# Meeting a mixed surface: a nanobody against a FeoA-like domain

The target is a ferrous iron transporter FeoA-like domain-containing protein from Bacillaceae, and the binder is a nanobody. Structures and binding outcomes here are all computed; however plausible, none has been measured.

Target sequence: MKLNLAQCRVGEKVRVKSLHMNENKQRRLMDMGLLPGTVLEVSRIAPFGDPMAIKVRGFQMSFRKKEAEEILVEFVK

Starting nanobody: QVQLVETGGGLVQAGGSLRLSCAASGRTSSIDTMAWFRQAPGTEREFVALIFKDGKTDYADSVKGRFVISRDNDKNMAYLQMNSLKSEDTAIYYCGAAGPDSIGFYSSQNGYDYWGQGTQVTVSS

Predicted starting complex, target first:
């Protein structure tokens, strides 16, 4: 069963499992510290789910819905 | 290769409205995202609003419900309708533009490749 970031709600904390976008976008995210194992919290979702924002290590990142669909995650308690 | 020019700034009383315009020229086909940022003295540029090529938008919490971003793809224009203005909205407003690879940075000034010169908005009490 696959859970992706676009399926998450505001306030949920998740751990990144894997990144499935193209190599250039993956490199950008990894350079920013978004790696498998990174814990993030969904901080904002715009109308219709696009875009959305997360918090990680005290800073925000924003994603288009399609981009969030390419980030597989698991819930963290 | 993209030039951005902001217009529409000025002095307005609190509670008033202004409409900012951003005209893009040059290789405008490379633009995916247009955004407004603002900068008050002694601060970094802060995100105000963005609009993607497909019309989806997002806003900073501080302006949500008061500001409306729009764009006219035929004219390569972006607009910021600012309503119910407050003294804390006083700033230089900058238009930014980015190509399609700005993943993760849409609400950060680091995600934008092109900037205009800015237009001053001053809200008096």
């Amino acid at each position: 069963m696959k859970l992706n970031l676009a399926q998450c709600r505001v306030g949920e904390k998740v751990r990144v499992k894997s990144l499935h976008m193209n190599e250039n976008k993956q490199r950008r995210l990894m350079d920013m510290g978004l790696l498998p194992g990174t814990v993030l919290e969904v901080s904002r979702i715009a109308p219709f789910g696009d875009p959305m924002a997360i918090k990680v290590r005290g800073f925000q990142m924003s994603f288009r819905k399609k981009e969030a669909e390419e980030i597989l995650v698991e819930f963290v308690k | 290769q993209v030039q951005l020019v902001e217009t529409g700034g000025g002095l307005v009383q609190a509670g008033g409205s202004l409409r900012l315009s951003c005209a893009a020229s040059g290789r405008t086909s490379s633009i995916d995202t247009m955004a407004w940022f603002r900068q008050a003295p002694g601060t970094e540029r802060e995100f105000v609003a963005l609009i993607f090529k497909d019309g989806k938008t997002d806003y900073a919490d501080s302006v949500k419900g008061r500001f409306v971003i729009s764009r006219d793809n035929d004219k390569n224009m972006a607009y910021l309708q600012m309503n119910s203005l407050k003294s804390e909205d006083t700033a230089i407003y900058y238009c930014g533009a980015a190509g399609p690879d700005s993943i993760g940075f849409y609400s950060s000034q680091n995600g934008y490749d092109y900037w205009g010169q800015g237009t001053q908005v001053t809200v008096s009490s």

Residues are numbered sequentially along each chain, not by an antibody scheme.

The site poses a problem of mixed chemistry. The target offers positive charge at Lys25, Arg28, Arg44 and Arg64, negative charge at Asp50 and Glu67, and greasy surface at Leu29, Met32, Pro51, Phe59, Met61 and Phe63. A binder must match charges without leaving like beside like, and bury its hydrophobic side chains against the right patches.

The starting nanobody uses two loops. In CDR2, Phe52 lies against target Pro51 and Arg64, while Asp54 and Asp58 pair with target Arg64 and Arg44. In CDR3, Ile103, Phe105 and Tyr106 cover the greasy surface, and the backbone of Gly104 hydrogen-bonds to that of target Ser62. Each mutant below is compared with the incumbent, the best design so far.

## p.Ser102Asp

What does a negative charge do at CDR3 position 102? The incumbent's Ser102 only grazes target Arg28. The mutant is predicted to be neutral, and the incumbent stays. Asp102 does form a salt bridge with Arg28 in the model, so the contacts don't explain why nothing is gained.

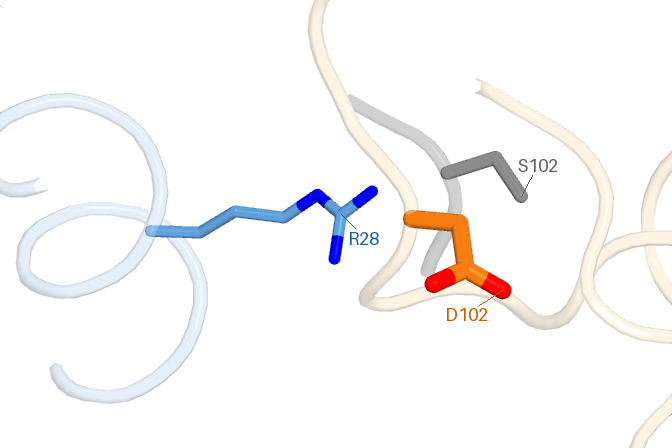
Close-up of p.Ser102Asp beside target Arg28, with the old side chain gray, the new one orange and the target blue. Each close-up shows one of several predicted models, with close polar atoms joined by dashes; the discussion ignores those that don't recur across predictions.

## p.Ile103Gly

How much depends on the side chain of Ile103? In the incumbent it nestles among target Lys25, Arg28, Leu29, Phe63 and Glu67. Removing it is predicted to be roughly neutral, so the incumbent stands. Gly103 keeps only slight contact with Leu29, Ser62 and Glu67. The lost contacts would suggest a penalty, and the model doesn't show why there is none.

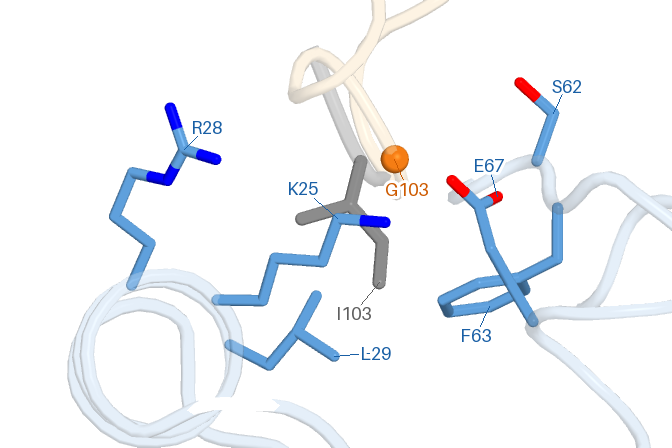
Close-up of p.Ile103Gly with target Lys25, Arg28, Leu29, Ser62, Phe63 and Glu67.

## p.Phe52Trp + p.Lys56Asn

Can CDR2 take a larger aromatic at 52 and a neutral side chain at 56? Phe52 rests on target Pro51 and Arg64; Lys56 sits uncomfortably near Arg64, positive beside positive. The calculation calls the pair neutral, and neither mutation is kept. Trp52 holds the same two contacts and Asn56 lightly meets Asp50, Pro51 and Arg64. However, binder Tyr106 loses its backbone hydrogen bond to Ser62 and its contacts with Phe63 and Arg64, which may offset any benefit.

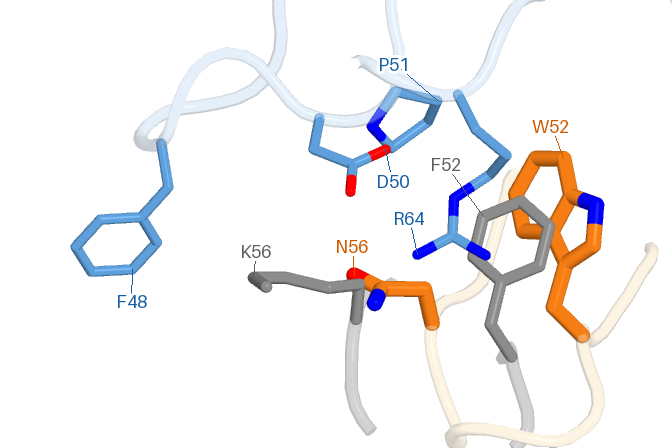
Close-up of p.Phe52Trp + p.Lys56Asn with target Phe48, Asp50, Pro51 and Arg64.

## p.Lys56Tyr + p.Phe105Arg

What if position 56 becomes aromatic while 105 becomes charged? Lys56 is near target Arg64, and Phe105 covers target Met32. This mutant is expected to be a weaker binder, so the incumbent remains. The model finds no dependable placement for it, leaving no new contacts to read. Putting a charge where Phe105 met greasy Met32 is a plausible cause, but the two mutations can't be separated.

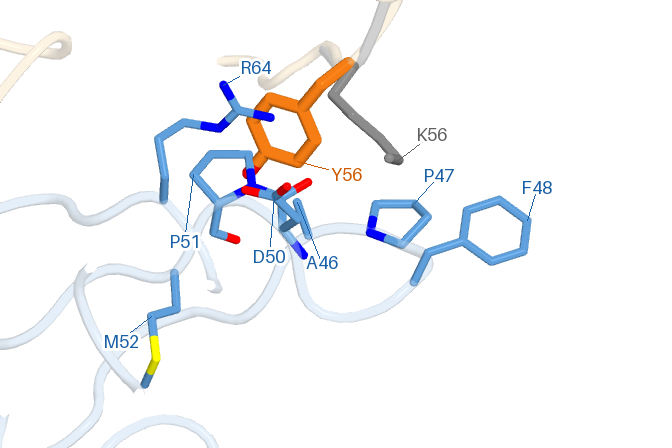
Close-up of p.Lys56Tyr laid onto the earlier design's pose, with target Ala46, Pro47, Phe48, Asp50, Pro51, Met52 and Arg64.

## p.Tyr59Pro + p.Ser102Asn

Do two residues at the edge of the interface matter? Tyr59, in CDR2, just reaches target Arg44, and Ser102 just reaches Arg28. Replacing both is predicted to be neutral, and the incumbent is unchanged. Pro59 has no steady contact, while Asn102 touches Arg28 as lightly as serine did. With so little contact to begin with, a small effect is unsurprising.

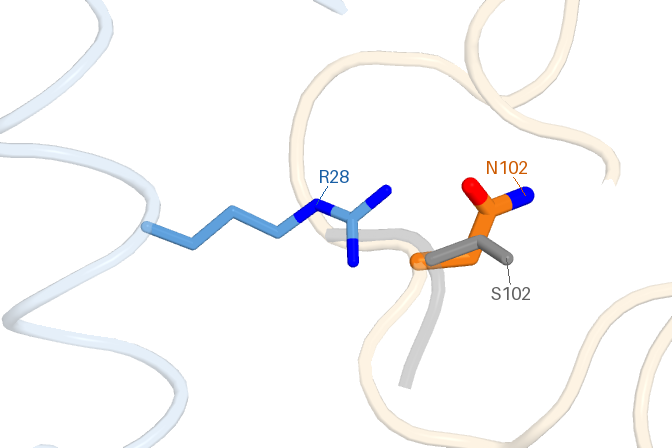
Close-up of p.Ser102Asn with target Arg28.

## p.Phe52Pro + p.Asp101Thr

Can Phe52 and Asp101 be replaced together? Phe52 lies on target Pro51 and Arg64, and the backbone of Asp101 hydrogen-bonds to Arg28. The calculation disfavors the mutant, and the incumbent holds. Its predicted placement is too uncertain to interpret. Proline has less surface than phenylalanine to offer Pro51, but Asp101 changed too, so the blame is shared.

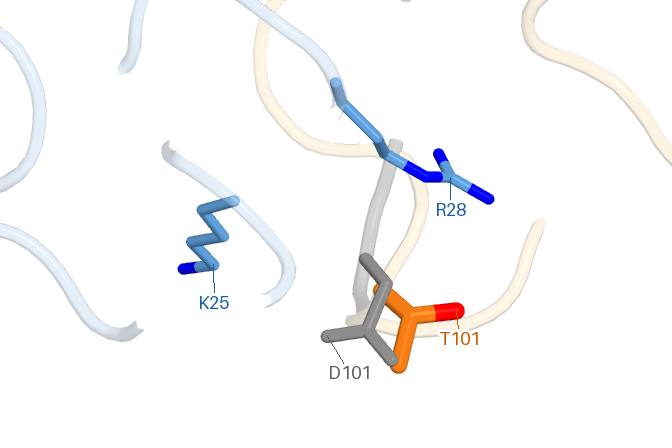
Close-up of p.Asp101Thr laid onto the earlier design's pose, with target Lys25 and Arg28.

## p.Asp54Tyr + p.Phe105Arg

What happens when an acid in CDR2 becomes aromatic and Phe105 becomes arginine? Asp54 forms a salt bridge with target Arg64, though it also sits near Asp50; Phe105 covers Met32. The pair is predicted to be deleterious, so neither mutation is kept. Again no reliable interface emerges. The loss of a charge pair and of a greasy contact could both contribute.

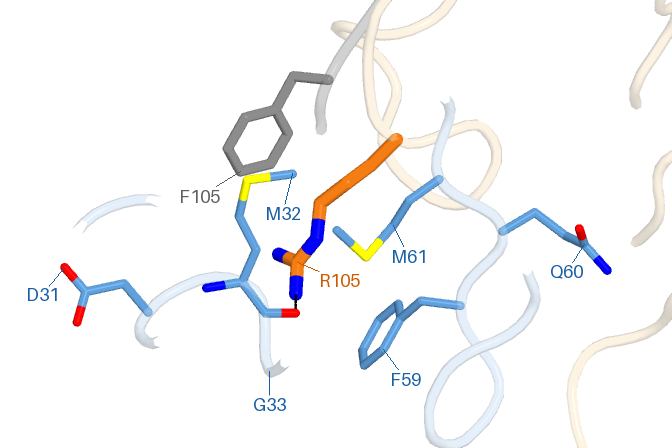
Close-up of p.Phe105Arg with target Asp31, Met32, Gly33, Phe59, Gln60 and Met61.

## p.Gly104Arg

Is there room for a long side chain at position 104? Gly104 joins target Ser62 backbone to backbone. The arginine mutant is expected to be a weaker binder, and the incumbent stays. The model can't place it with confidence. A likely reason is size: glycine has no side chain to accommodate, and arginine has a long one.

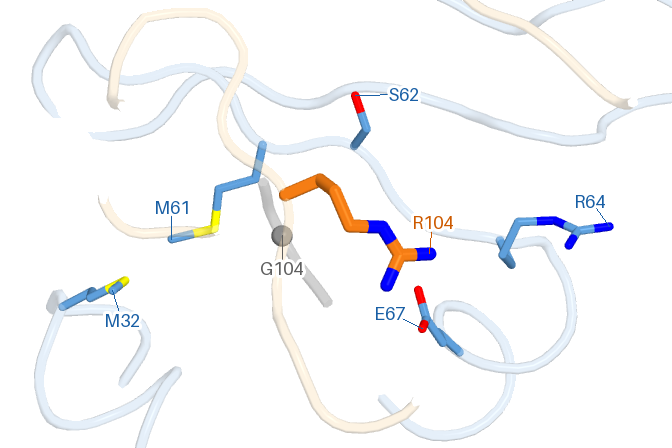
Close-up of p.Gly104Arg with target Met32, Met61, Ser62, Arg64 and Glu67.

## p.Ser102Lys + p.Gly104Lys

How does this part of CDR3 tolerate two lysines? Ser102 skims target Arg28, and Gly104 makes the backbone link to Ser62. The double mutant is disfavored by the calculation, and the incumbent survives. No trustworthy contacts are available. Lys102 would bring positive charge towards Arg28 and Lys104 would add bulk; either could hurt.

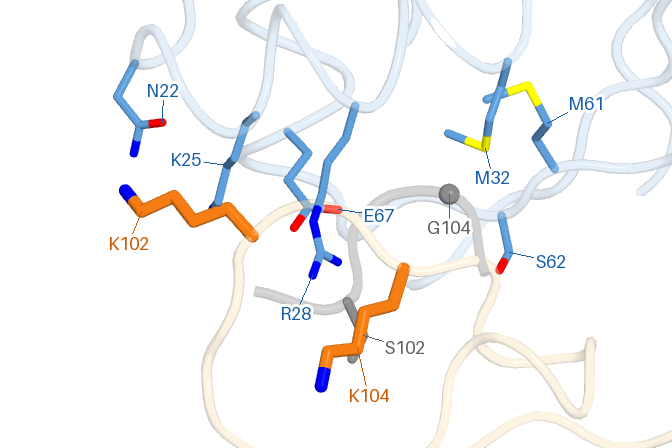
Close-up of p.Ser102Lys + p.Gly104Lys laid onto the earlier design's pose, with target Asn22, Lys25, Arg28, Met32, Met61, Ser62 and Glu67.

## p.Ser107Phe + p.Asn110Arg

What do an aromatic at 107 and a positive charge at 110 bring to CDR3? Ser107 has only glancing contact with target Arg44 and Ser62, and Asn110 has none that is steady. The pair is predicted to be strongly beneficial, and both mutations are carried forward in a new incumbent. Phe107 now covers target Pro51 and Ser62, and binder Phe105 gains contact with Phe59. Arg110 still has no steady partner, so added greasy surface at 107 is the likelier source, though the pair alone doesn't prove it.

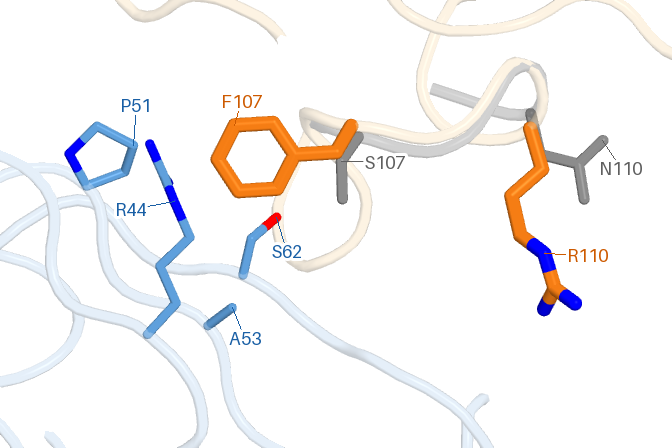
Close-up of p.Ser107Phe + p.Asn110Arg with target Arg44, Pro51, Ala53 and Ser62.

## p.Phe107Glu

Could an acid serve at 107, with Arg44 close by? The incumbent's Phe107 lies on target Pro51 and Ser62. The glutamate mutant is predicted to be deleterious, so Phe107 stays. Glu107 does gain a salt bridge with Arg44, but gives up the contact with Pro51 and Ser62. This suggests that greasy contact is worth more here than the charge pair.

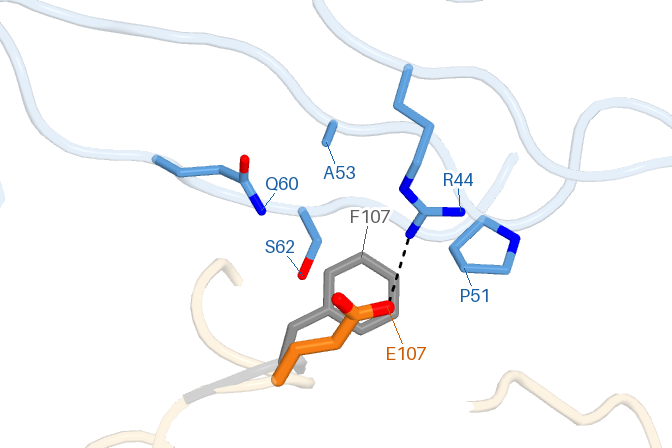
Close-up of p.Phe107Glu with target Arg44, Pro51, Ala53, Gln60 and Ser62.

## p.Ile103Gln

Can a polar side chain of similar length replace Ile103? The isoleucine sits among target Lys25, Arg28, Leu29, Phe63 and Glu67. The calculation strongly disfavors glutamine, and the incumbent is kept. Gln103 retains only Glu67, while binder Asp101 loses a hydrogen bond to Asn24 and Phe105 lets go of Phe59 and Met61. Glutamine's polarity probably suits this partly greasy pocket poorly.

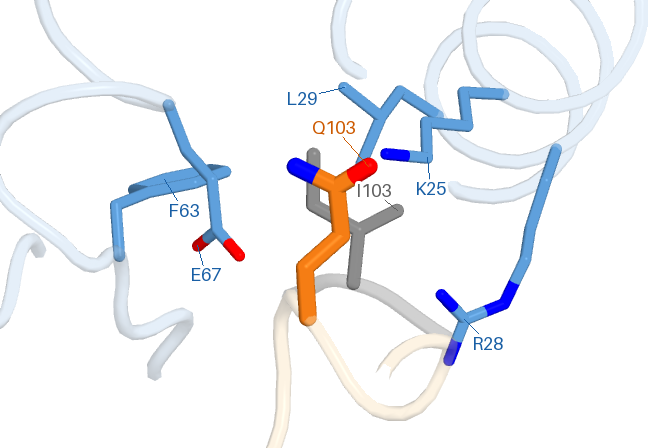
Close-up of p.Ile103Gln with target Lys25, Arg28, Leu29, Phe63 and Glu67.

## p.Gly104Ser

Is even a small side chain acceptable at 104? Gly104 holds target Ser62 through a backbone-to-backbone hydrogen bond. The serine mutant is expected to be a much weaker binder, and glycine remains. Yet Ser104 keeps that bond, adds a side-chain hydrogen bond to the backbone of Ser62, and touches Phe63. Elsewhere, Asp101 loses its hydrogen bond to Asn24, and Ile103 its contacts with Lys25 and Leu29. The extra bulk may disturb its neighbors.

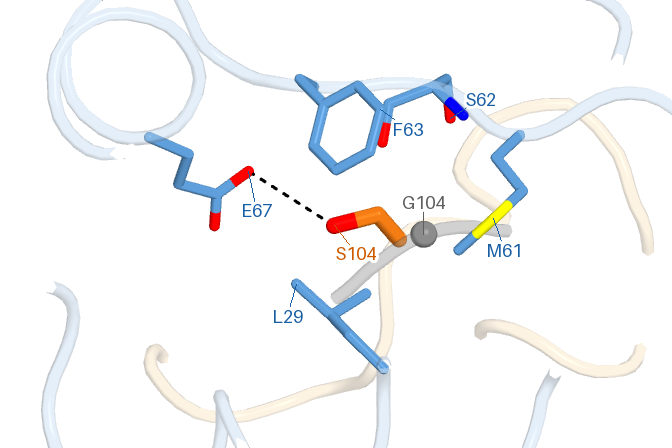
Close-up of p.Gly104Ser with target Leu29, Met61, Ser62, Phe63 and Glu67.

## p.Ser102Asp, with Phe107 and Arg110

How does aspartate at 102 fare in the current incumbent? Here Ser102 lightly touches target Lys25, Arg28 and Glu67. The mutant is predicted to be beneficial, and Asp102 is carried forward. It forms a salt bridge with Arg28; nearby, Asp101 reaches Asn22 and Lys25, and the backbone of Ile103 hydrogen-bonds to Arg28, though Ile103 leaves Phe63. Opposite charges plausibly help, but the same mutation was neutral in the starting design, so its value seems to depend on context.

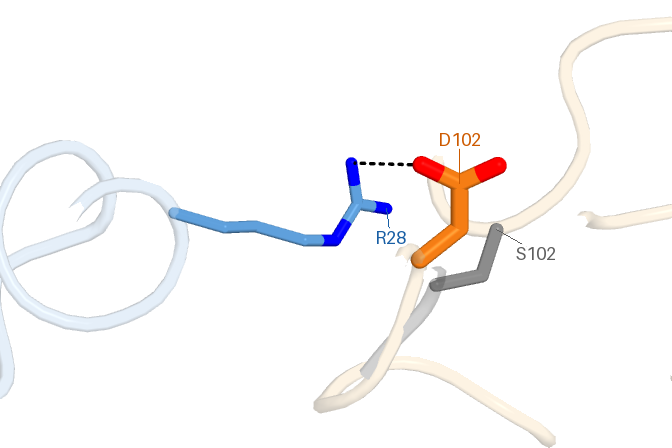
Close-up of p.Ser102Asp with target Arg28, in the design carrying Phe107 and Arg110.

## p.Phe52Gln + p.Tyr106Ser

What if two aromatics become small or polar? Phe52 covers target Pro51 and Arg64. Tyr106 touches Ser62, Phe63, Arg64 and Glu67, with hydrogen bonds to Ser62 and Glu67. The double mutant is predicted to be strongly deleterious, and the incumbent stays. The model no longer settles on one interface. Lost aromatic surface is a reasonable explanation, but the two contributions can't be divided.

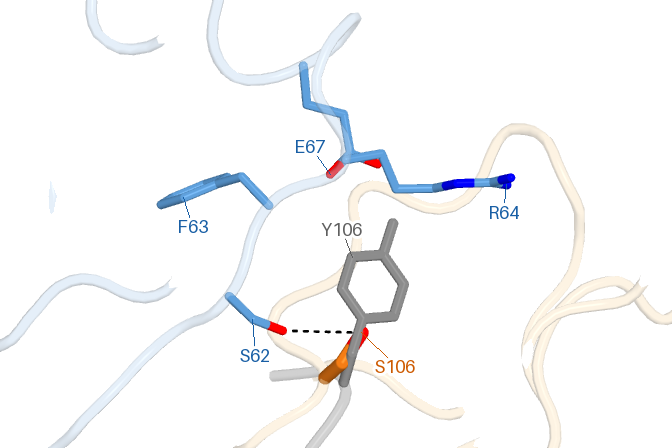
Close-up of p.Tyr106Ser with target Ser62, Phe63, Arg64 and Glu67.

## p.Ser108Glu

Does a charge at 108 find a partner? Ser108 has no steady contact with the target. Glutamate makes no real difference in the calculation, and serine is retained. Glu108 just brushes target Gln60, a neutral residue that offers no charge to pair with.

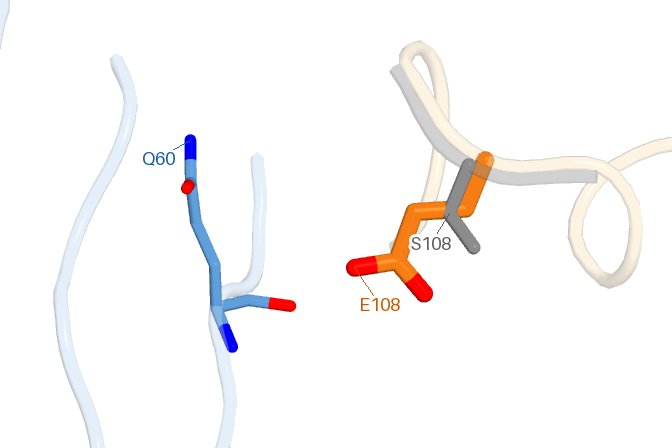
Close-up of p.Ser108Glu with target Gln60.

## p.Gly111Ala

Can Gly111 take one extra methyl group? It only skirts target Arg28. The mutant is strongly disfavored by the calculation, and glycine stays. Ala111 touches Arg28 just as lightly, and the one recorded loss is the hydrogen bond from binder Asp101 to Asn22. That hardly accounts for so large a drop.

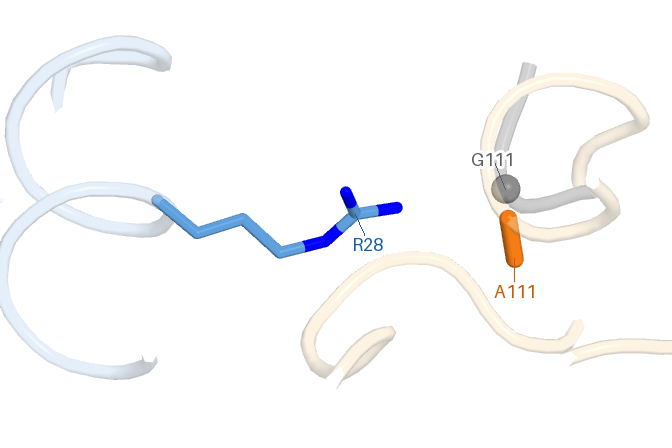
Close-up of p.Gly111Ala with target Arg28.

## p.Lys56Ile

What does a greasy, uncharged side chain do at 56? The incumbent's Lys56 pairs with target Asp50 but crowds Arg64. The mutant is expected to be a stronger binder, and Ile56 is carried forward. It rests against Asp50, while Asp102 loses some contact with Arg28. Relief from the like charge at Arg64 may outweigh the lost salt bridge.

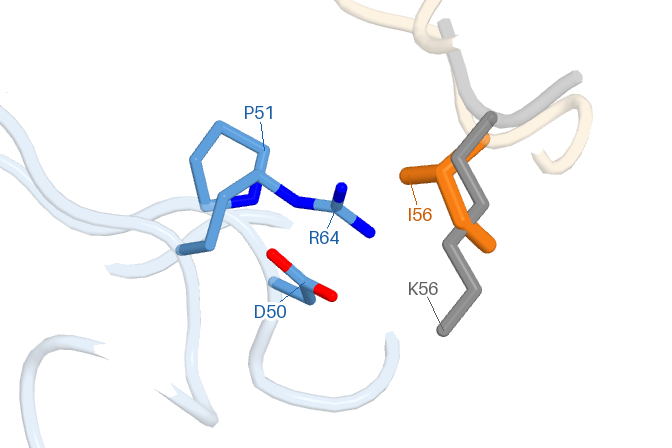
Close-up of p.Lys56Ile with target Asp50, Pro51 and Arg64.

## p.Phe52Tyr + p.Ile103Gly

Can Phe52 gain a hydroxyl while Ile103 loses its side chain? Phe52 covers target Pro51 and Arg64; Ile103 meets Lys25, Leu29 and Glu67, with a backbone hydrogen bond to Arg28. The mutant is predicted to be strongly deleterious, so the incumbent stands. No firm pose remains to examine. Losing the isoleucine's contacts may matter, but glycine alone was neutral in the starting design, and Tyr52 was never tried by itself.

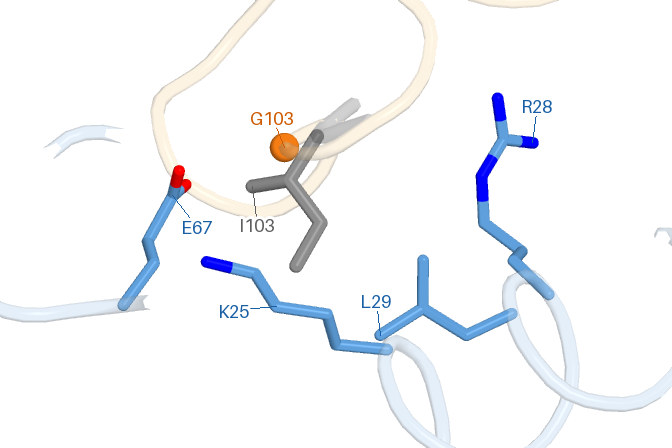
Close-up of p.Ile103Gly with target Lys25, Arg28, Leu29 and Glu67.

## The final design

The overall best is the incumbent carrying p.Lys56Ile + p.Ser102Asp + p.Ser107Phe + p.Asn110Arg. It is predicted to be a far stronger binder than the starting nanobody, with a confidently modelled interface.

Final nanobody: QVQLVETGGGLVQAGGSLRLSCAASGRTSSIDTMAWFRQAPGTEREFVALIFKDGITDYADSVKGRFVISRDNDKNMAYLQMNSLKSEDTAIYYCGAAGPDDIGFYFSQRGYDYWGQGTQVTVSS

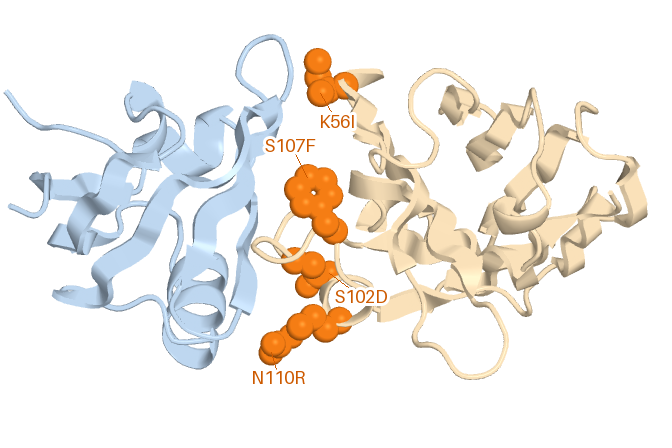
The whole final complex, with the target pale blue, the binder pale orange and the side chains that differ from the start as orange spheres.

## What this target wants from a binder

The predictions favor a CDR3 that combines greasy contact with well-placed charge. At 107, an aromatic against target Pro51 and Ser62 is preferred to an acid, even one that pairs with Arg44. Phe105, near Met32, Phe59 and Met61, is best left greasy; arginine fared badly there, though only ever alongside another change. Tyr106 appears useful for both its surface and its hydrogen bonds, but it too was tested only in a pair.

Position 103 favors isoleucine over glutamine, while the verdict on glycine varies with the design around it. Position 102 suits an acid facing Arg28, with a benefit that also depends on context. Glycine is the safest choice at 104, where every replacement tried was unfavorable, and at 111, where even alanine was.

In CDR2, the predictions favor an uncharged, greasy residue at 56, near Arg64. An aromatic at 52 fits Pro51 and Arg64: tryptophan was tolerated in a pair, while proline, glutamine and tyrosine appeared only in losing pairs. Asp54 and Asp58 offer sensible charge partners for Arg64 and Arg44, although Asp58 was never varied.

What to avoid is bulk at 104, polarity at 103, and trading greasy contact for a salt bridge at 107. A new contact is no guarantee either: Ser104 and Glu107 both gained bonds and were still predicted to bind less well.